Reading a nanobody interface on methionine–tRNA ligase

An arginine, long and positively charged, sits in a loop of our target, a methionine–tRNA ligase from the TACK group of archaea. The site around it also includes aspartates, a lysine, a tyrosine and several hydrophobic side chains. The binder is a 117-residue nanobody.

The target sequence, which may be a single domain of the enzyme: MSNITYDDFAKLDLRVAKIIETEPIPGKSRIIKGTIDLGDDKRDVIIGGAQYYQPEDLVGKTVIVIANLEPKKMAGVESNAMLLAADVDDKPFWLTVNEDVPLGSPIK

The starting nanobody: QLQLVESGGGLVQAGGSMRLSCAASGSIRYSVMGWHRQAPGKQRELVAAIDVAGTEYDDSVKGRFTISRDNTKNTVYLQMNSLKVEDTAVYYCARERFLYLEFTYYWGQGTQVTVSS

Predicted structure:
């Protein structure tokens, strides 16, 4: 795996967000619709790994997202960001912050 | 890369039993693992799946087949009882992944199960 430049990293718009709502997707057990709060912006996202968590485990969580991926539509939901997670054998463990910070805070 | 190797297939009389094994080259503790089968001239179909939340079975095998796993051996099993001629197929072990809004499957090479009357 080769190194990347700082300019390559700086292209990523990584932000602190909060999951404020989740909603089941009909007929889907492994994905769920989420709404994230980025401070001045709220977005729909598809959250994978729904089989590992209850909705209560997600709503209210502070998470780290990439906000500038190309949107993708799946199962009638347009996903406009992606939550970052440690991937342990296909189970996502969501990245967060160790103290409360303003939503929309950039990650560097 | 995770590799999946099936074993335990062969010829069996109707009404008999057989146990399939799927050895994984790495951890499967949190993975969604499954057994699929493909009969001659038919599409590959899900037989059974297992994850941390539980198990799932196709209606045609409920009560006869049991999926299980041993995380210390990184192995998934399919216990097949009361076998019928229509259970004849190539059985594939699979690992399901959800990557960038797509479900993908990593497949083993398959093992033949033939049920004679």
């Amino acid at each position: 795996m080769s190194n990347i430049t700082y300019d390559d990293f700086a292209k990523l718009d990584l932000r602190v967000a909060k999951i404020i709502e989740t909603e089941p997707i009909p007929g889907k057990s492994r994905i769920i619709k989420g709404t994230i709060d980025l401070g001045d912006d709220k977005r729909d996202v598809i959250i994978g790994g729904a089989q590992y968590y209850q909705p209560e485990d997600l709503v209210g969580k502070t998470v780290i997202v990439i906000a500038n991926l190309e949107p993708k539509k799946m199962a009638g939901v347009e996903s406009n960001a992606m939550l970052l997670a440690a991937d342990v054998d296909d189970k996502p463990f969501w990245l967060t912050v160790n103290e409360d910070v303003p939503l929309g805070s950039p990650i560097k | 890369q995770l590799q999946l190797v099936e074993s335990g297939g062969g010829l069996v009389q109707a009404g008999g039993s057989m146990r399939l094994s799927c050895a994984a080259s790495g951890s499967i503790r949190y993975s969604v693992m499954g057994w699929h089968r493909q009969a001659p001239g038919k599409q590959r179909e899900l037989v059974a799946a297992i994850d941390v939340a539980g198990t799932e079975y196709d209606d045609s095998v409920k009560g006869r087949f049991t999926i299980s796993r041993d995380n210390t051996k990184n192995t998934v099993y399919l216990q097949m009882n009361s076998l019928k001629v229509e259970d004849t197929a190539v059985y594939y072990c699979a690992r399901e992944r959800f990557l960038y809004l797509e479900f993908t499957y990593y497949w083993g090479q398959g093992t033949q199960v033939t049920v004679s009357s």

All structures and binding effects described here come from computation rather than experiment. Residues are numbered sequentially along each chain, without an antibody numbering scheme, and CDR1, CDR2 and CDR3 are the nanobody's variable loops. Each mutant is made from, and compared with, the best design so far, called the working design. At first this is the starting nanobody, which has no reliable placement on the target.

What does L101F, in the binder's CDR3, do?

Prediction: The effect is neutral. Neither the leucine nor the phenylalanine version can be placed with confidence, so there are no contacts to compare. The starting nanobody remains the working design.

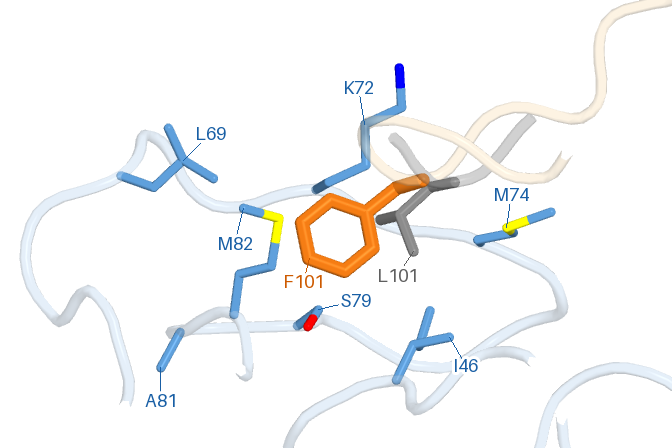
L101F, with the old side chain in gray, the new one in orange, and target residues including I46, K72, M74 and M82 in blue. Throughout, dashed lines are the polar contacts of just the one model drawn; only those that persist from model to model count as bonds in the text.

How does the binder fare with S27N in CDR1 and T104I in CDR3?

Prediction: This mutant outperforms the start in silico. It takes up a defined position in which binder N27 rests against target D89, while binder I104 makes no consistent contact. Either replacement could be responsible, and both are carried forward.

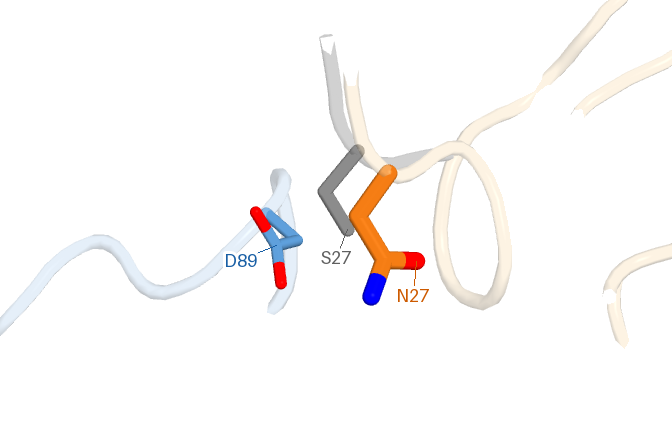
S27N beside target D89.

What follows from M33I, in CDR1?

Prediction: The effect is strongly positive, and M33I joins the working design. Neither side chain has a steady contact with the target, so direct contacts do not explain the gain. Elsewhere, binder D51 now meets target Q51, binder F103 meets target I31, and binder L101 trades target I46 for M82. Isoleucine, branched and less flexible than methionine, may help by changing how the loops are supported.

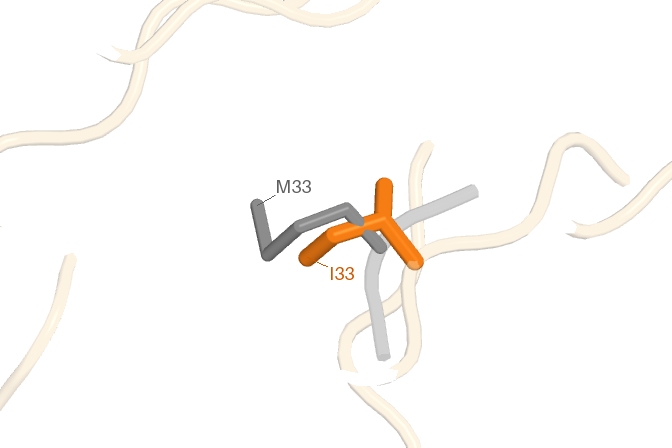
M33I, with no target residue near enough to be drawn.

What if CDR3 receives E96L and F103K together?

Prediction: The mutant underperforms by a wide margin and is set aside. In the working design, binder E96 forms a salt bridge, a pairing of opposite charges, with the target's loop arginine, R30. Binder F103 lies against target I31 and M74. The mutant has no dependable pose, plausibly because it both removes a charge partner and brings a charge to a hydrophobic patch.

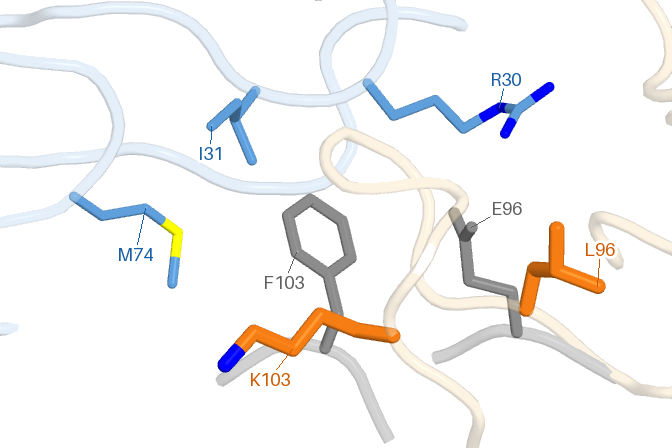
E96L and F103K with target R30, I31 and M74.

How does R97H, in CDR3, compare?

Prediction: Its effect is strongly negative. Binder R97 forms salt bridges with target D87 and D90. Histidine still hydrogen-bonds to both, but it is shorter and mostly uncharged, which suggests that this acidic pair favors a full positive charge. Binder V52 also loses target Q51, and new packing of binder E96 and F103 on target R30 does not compensate. R97 stays.

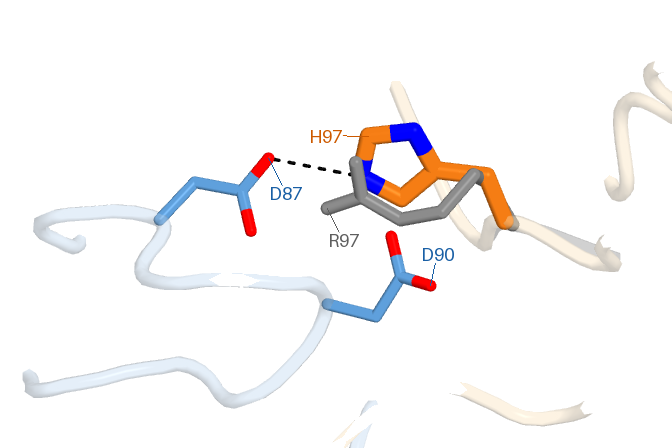
R97H with target D87 and D90.

What happens with S31A in CDR1 and Y100W in CDR3?

Prediction: The pair heavily underperforms in silico and is dropped. Binder Y100 only grazes target M82, whereas tryptophan lies against target L69, K72, N80 and M82 and makes a backbone hydrogen bond with K72. Meanwhile, alanine gives up the hydrogen bond from binder S31 to target D90, binder D51 leaves target Q51, and binder L101 shifts. More contacts at one position need not improve the whole interface.

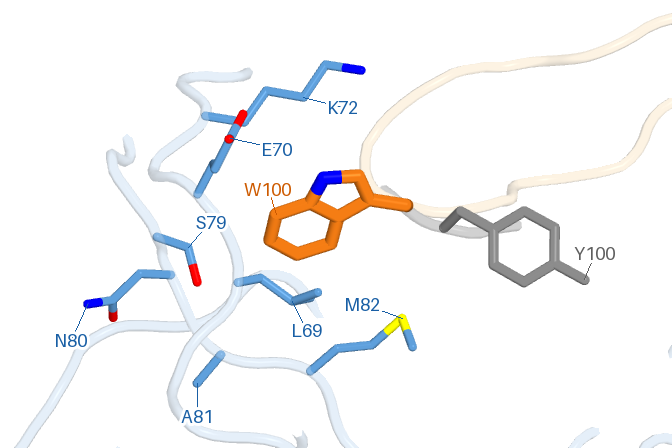
Y100W among target residues including L69, K72, N80 and M82.

What does E96G do on its own?

Prediction: The effect is large and negative, so E96 is kept. Glycine cannot form the salt bridge with target R30, and the binder no longer settles into a clear pose. The lost charge pair is a likely cause, though glycine may also loosen CDR3.

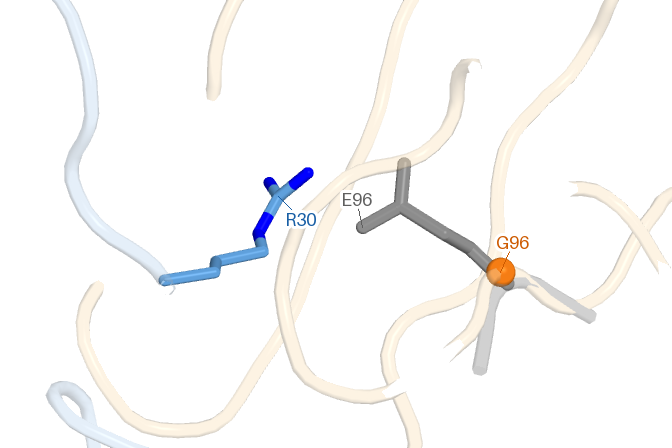
E96G beside target R30.

And what about R97N?

Prediction: This mutant greatly underperforms the working design. Neutral asparagine cannot replace the salt bridges to target D87 and D90, and the binder's placement becomes uncertain. Together with the histidine result, this points to a need for arginine's charge, its reach or both.

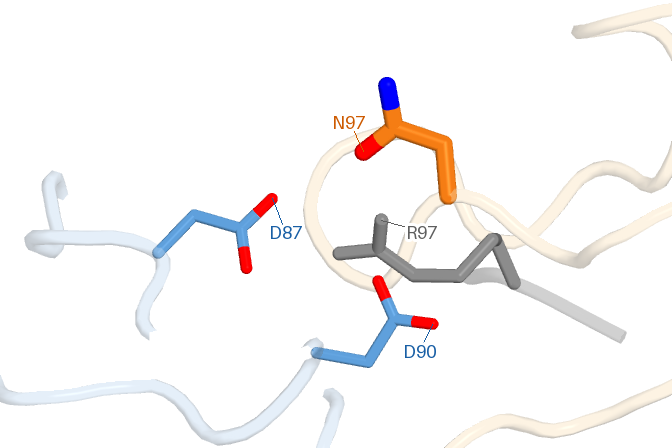
R97N with target D87 and D90.

How does the design respond to V32A, in CDR1?

Prediction: The effect is sharply negative, and valine stays. Binder V32 packs against target R30, which alanine hardly reaches. Binder E56 also loses its salt bridge to that arginine, and binder D51 its contact with target Q51, although binder F103 gains a contact with the arginine. Valine may hold target R30 where its acidic partners can meet it.

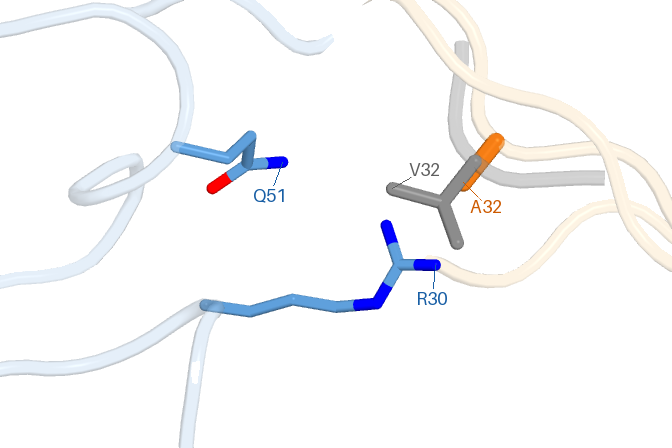
V32A with target R30 and Q51.

What comes of pairing S31H in CDR1 with L101A in CDR3?

Prediction: The mutant outperforms the working design in silico and takes its place. Binder H31 exchanges serine's hydrogen bond to target D90 for packing against D89 and D90, while binder N27 loses its contact with D89. Binder A101 keeps leucine's contact with target K72 but gives up M82. Its neighbor Y100 gains packing on target L69 and K72 and a hydrogen bond to the backbone of target E70. The smaller alanine may make room for the tyrosine, but neither replacement can be credited alone.

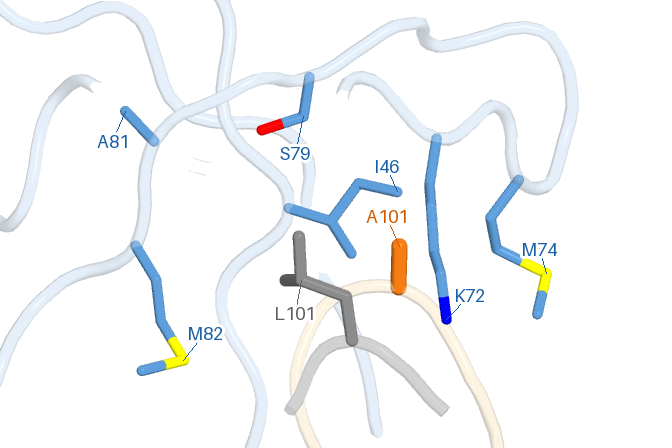
L101A with target residues including I46, K72, M74 and M82.

What if CDR2 takes A49N and D51L?

Prediction: The effect is negative, and neither is kept. Binder position 49 only brushes target R30 with either side chain. Binder D51 has a salt bridge to R30 and touches target Q51, whereas leucine simply rests against the arginine. Binder V32 loses its contact there too. The missing charge pair is the likeliest explanation.

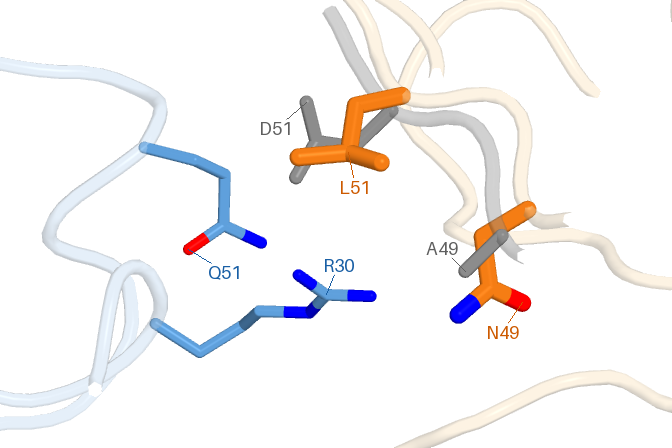
D51L and A49N with target R30 and Q51.

Where do H31K and Y100E lead?

Prediction: The mutant underperforms severely, with no trustworthy pose. Lysine might seem suited to target D89 and D90, where binder H31 sits. However, glutamate removes the ring of binder Y100, which lies against target L69, K72 and M82 while the residue hydrogen-bonds to the backbone of target E70 and S79. That loss could dominate, though lysine is not tested separately. Both are discarded.

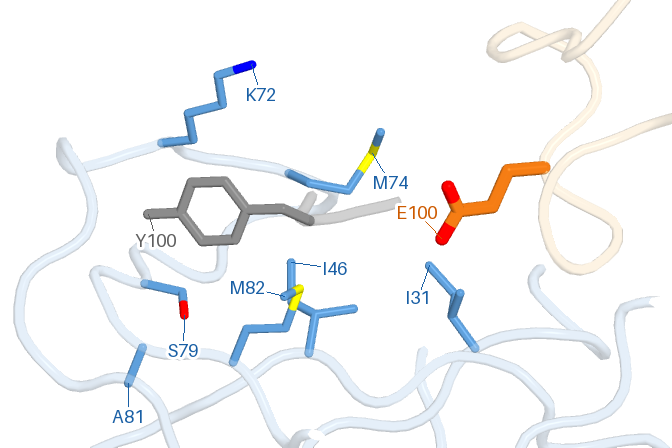
Y100E with target residues including K72, M74, S79 and M82.

What is the effect of D51S alone?

Prediction: It is strongly negative. Serine loses the salt bridge to target R30 and scarcely reaches target Q51. New contacts from binder A53 to target Q51 and from binder E96 to target R30 do not make up for this. The single replacement supports the inference that binder position 51 needs an acid, and D51 stays.

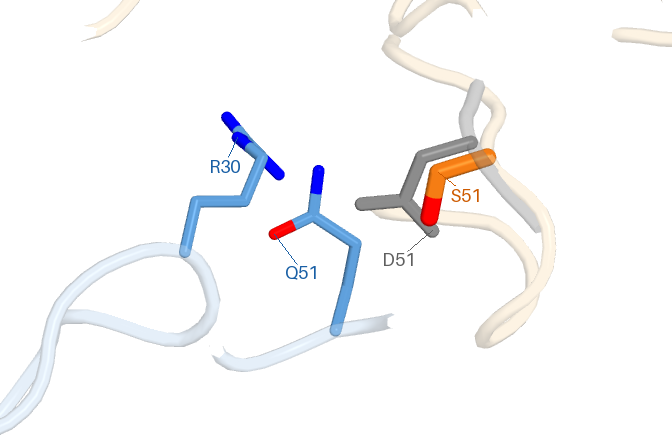
D51S with target R30 and Q51.

How do Y30W and V32E, both in CDR1, fare?

Prediction: They underperform in silico by a large margin and are not kept. Binder Y30 packs against target Y52, D89 and K91 and makes a backbone hydrogen bond with Y52, while binder V32 touches target R30. A glutamate near that arginine sounds attractive, but the mutant cannot be placed reliably, so no new contacts are available to explain the result.

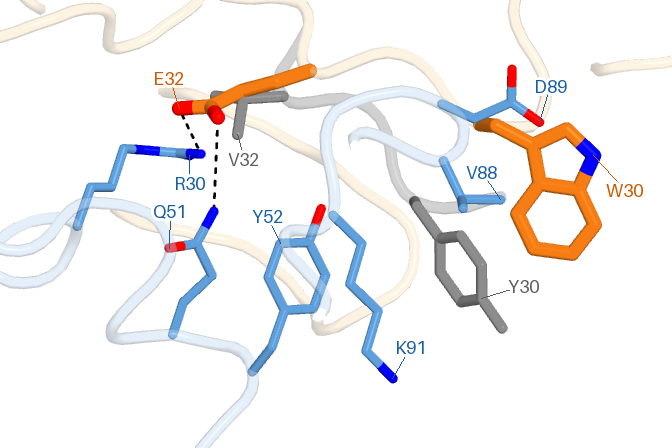
Y30W and V32E with target residues including R30, Y52, D89 and K91.

What about Y30T in CDR1 with R95S in CDR3?

Prediction: The effect is very negative, and the working design stands. Threonine lacks the ring that binder Y30 lays against the target, and serine cannot reproduce the salt bridge from binder R95 to target D90. No clear pose emerges, and either loss could be the reason.

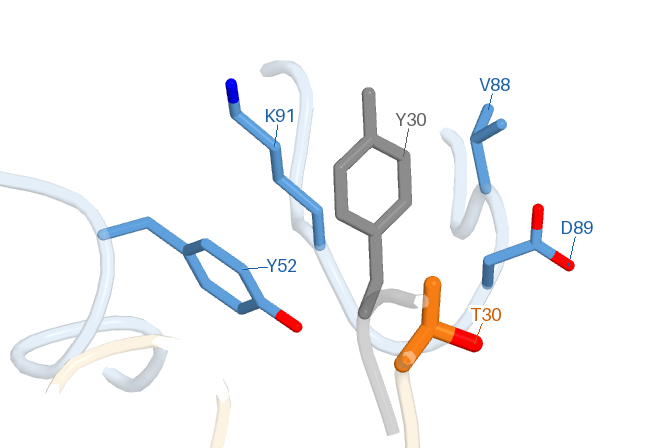
Y30T with target Y52, V88, D89 and K91.

What happens when Y30W comes with V32Y?

Prediction: This mutant greatly underperforms the working design. Tryptophan keeps the contacts of binder Y30, and the new Y32 still touches target R30. The losses appear in CDR2, where binder D51 loses its salt bridge to that arginine and both D51 and V52 part from target Q51. The added bulk in CDR1 may displace the neighboring loop. Neither replacement is retained.

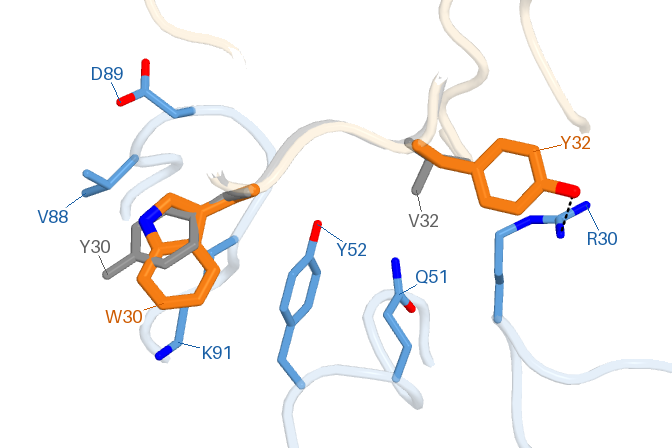
Y30W and V32Y with target residues including R30, Q51, Y52 and D89.

And when the replacements are Y30Q and V32D?

Prediction: The effect is strongly negative, so both are dropped. Binder Q30 keeps the backbone hydrogen bond with target Y52 but loses the ring's packing. Binder D32 gains a salt bridge to target R30, yet binder E56 loses its own, and binder F103 leaves target I31. An extra acid may merely compete for an arginine that already has partners.

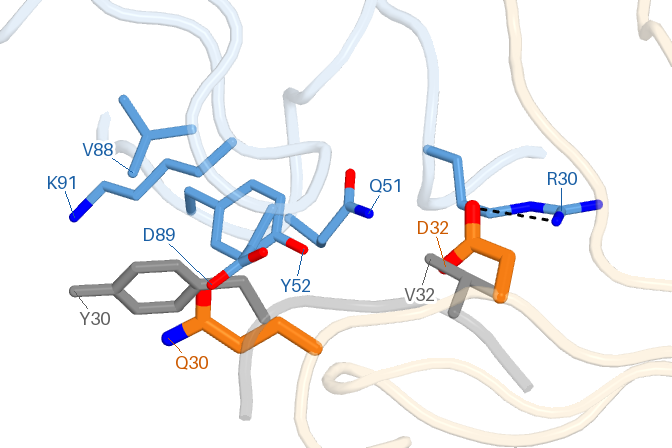
Y30Q and V32D with target residues including R30, Y52, D89 and K91.

How does CDR3 respond to R97H with F98I?

Prediction: The mutant underperforms heavily in silico and is set aside. Histidine hydrogen-bonds to target D87 and touches D90, but both salt bridges are gone. Binder F98 covers target I31, I46, G48 and M74, whereas isoleucine reaches only target R30 and I31. Because R97H is already very costly alone, the share due to F98I is unknown.

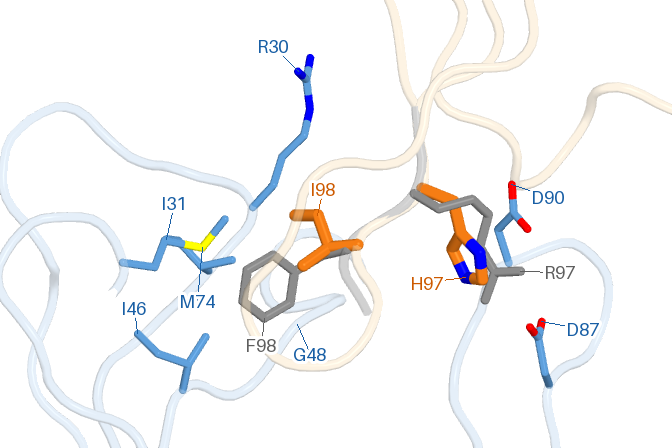
F98I and R97H with target residues including I31, I46, M74, D87 and D90.

What do H31A and V32T do in CDR1?

Prediction: Their effect is large and negative, and neither is kept. Alanine barely reaches target D89 and D90, where binder H31 packs, although binder N27 regains its contact with D89. Threonine keeps valine's contact with target R30. The lost histidine packing may be the cause, but threonine's added polarity could also matter.

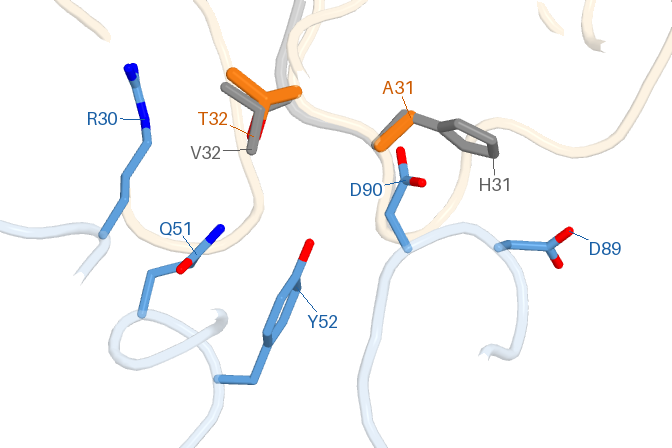
V32T and H31A with target R30, Q51, Y52, D89 and D90.

The best design overall carries S27N, S31H, M33I, L101A and T104I. It far outperforms the start in silico, and its interface is predicted with confidence.

Its sequence: QLQLVESGGGLVQAGGSMRLSCAASGNIRYHVIGWHRQAPGKQRELVAAIDVAGTEYDDSVKGRFTISRDNTKNTVYLQMNSLKVEDTAVYYCARERFLYAEFIYYWGQGTQVTVSS

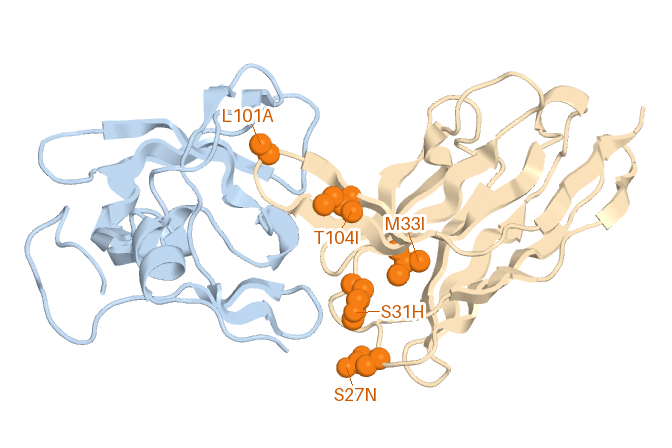
The final complex, with the target in pale blue, the binder in pale orange and the side chains that differ from the start as orange spheres.

What, then, does this target want from a binder? The predictions favor matched charges. Target R30 takes three acids, binder D51, E56 and E96, with the compact, hydrophobic V32 alongside. Target D87 and D90 take binder R97, with binder R95 also pairing with D90. Single replacements support V32, D51, E96 and R97 most directly. Binder E102 adds a salt bridge to target K72, though that position is untested.

Around these charges, the predictions favor rings, on the evidence of modelled contacts and paired replacements. Binder Y30 lies against target Y52, D89 and K91, and binder H31 against target D89 and D90. Binder F98 and F103 cover the hydrophobic strand residues around target I31 and M74. Binder Y100 meets target L69, K72 and M82, with a small alanine beside it. Away from direct contact, isoleucine is strongly preferred to methionine at binder position 33.

The changes to avoid, according to these predictions, are neutralizing the salt-bridging residues, putting charges in place of the aromatic rings, and shrinking binder V32. Mutants with a larger, polar or acidic residue at that position also underperform, though always alongside a second replacement. A new contact is best judged together with what the neighboring residues lose.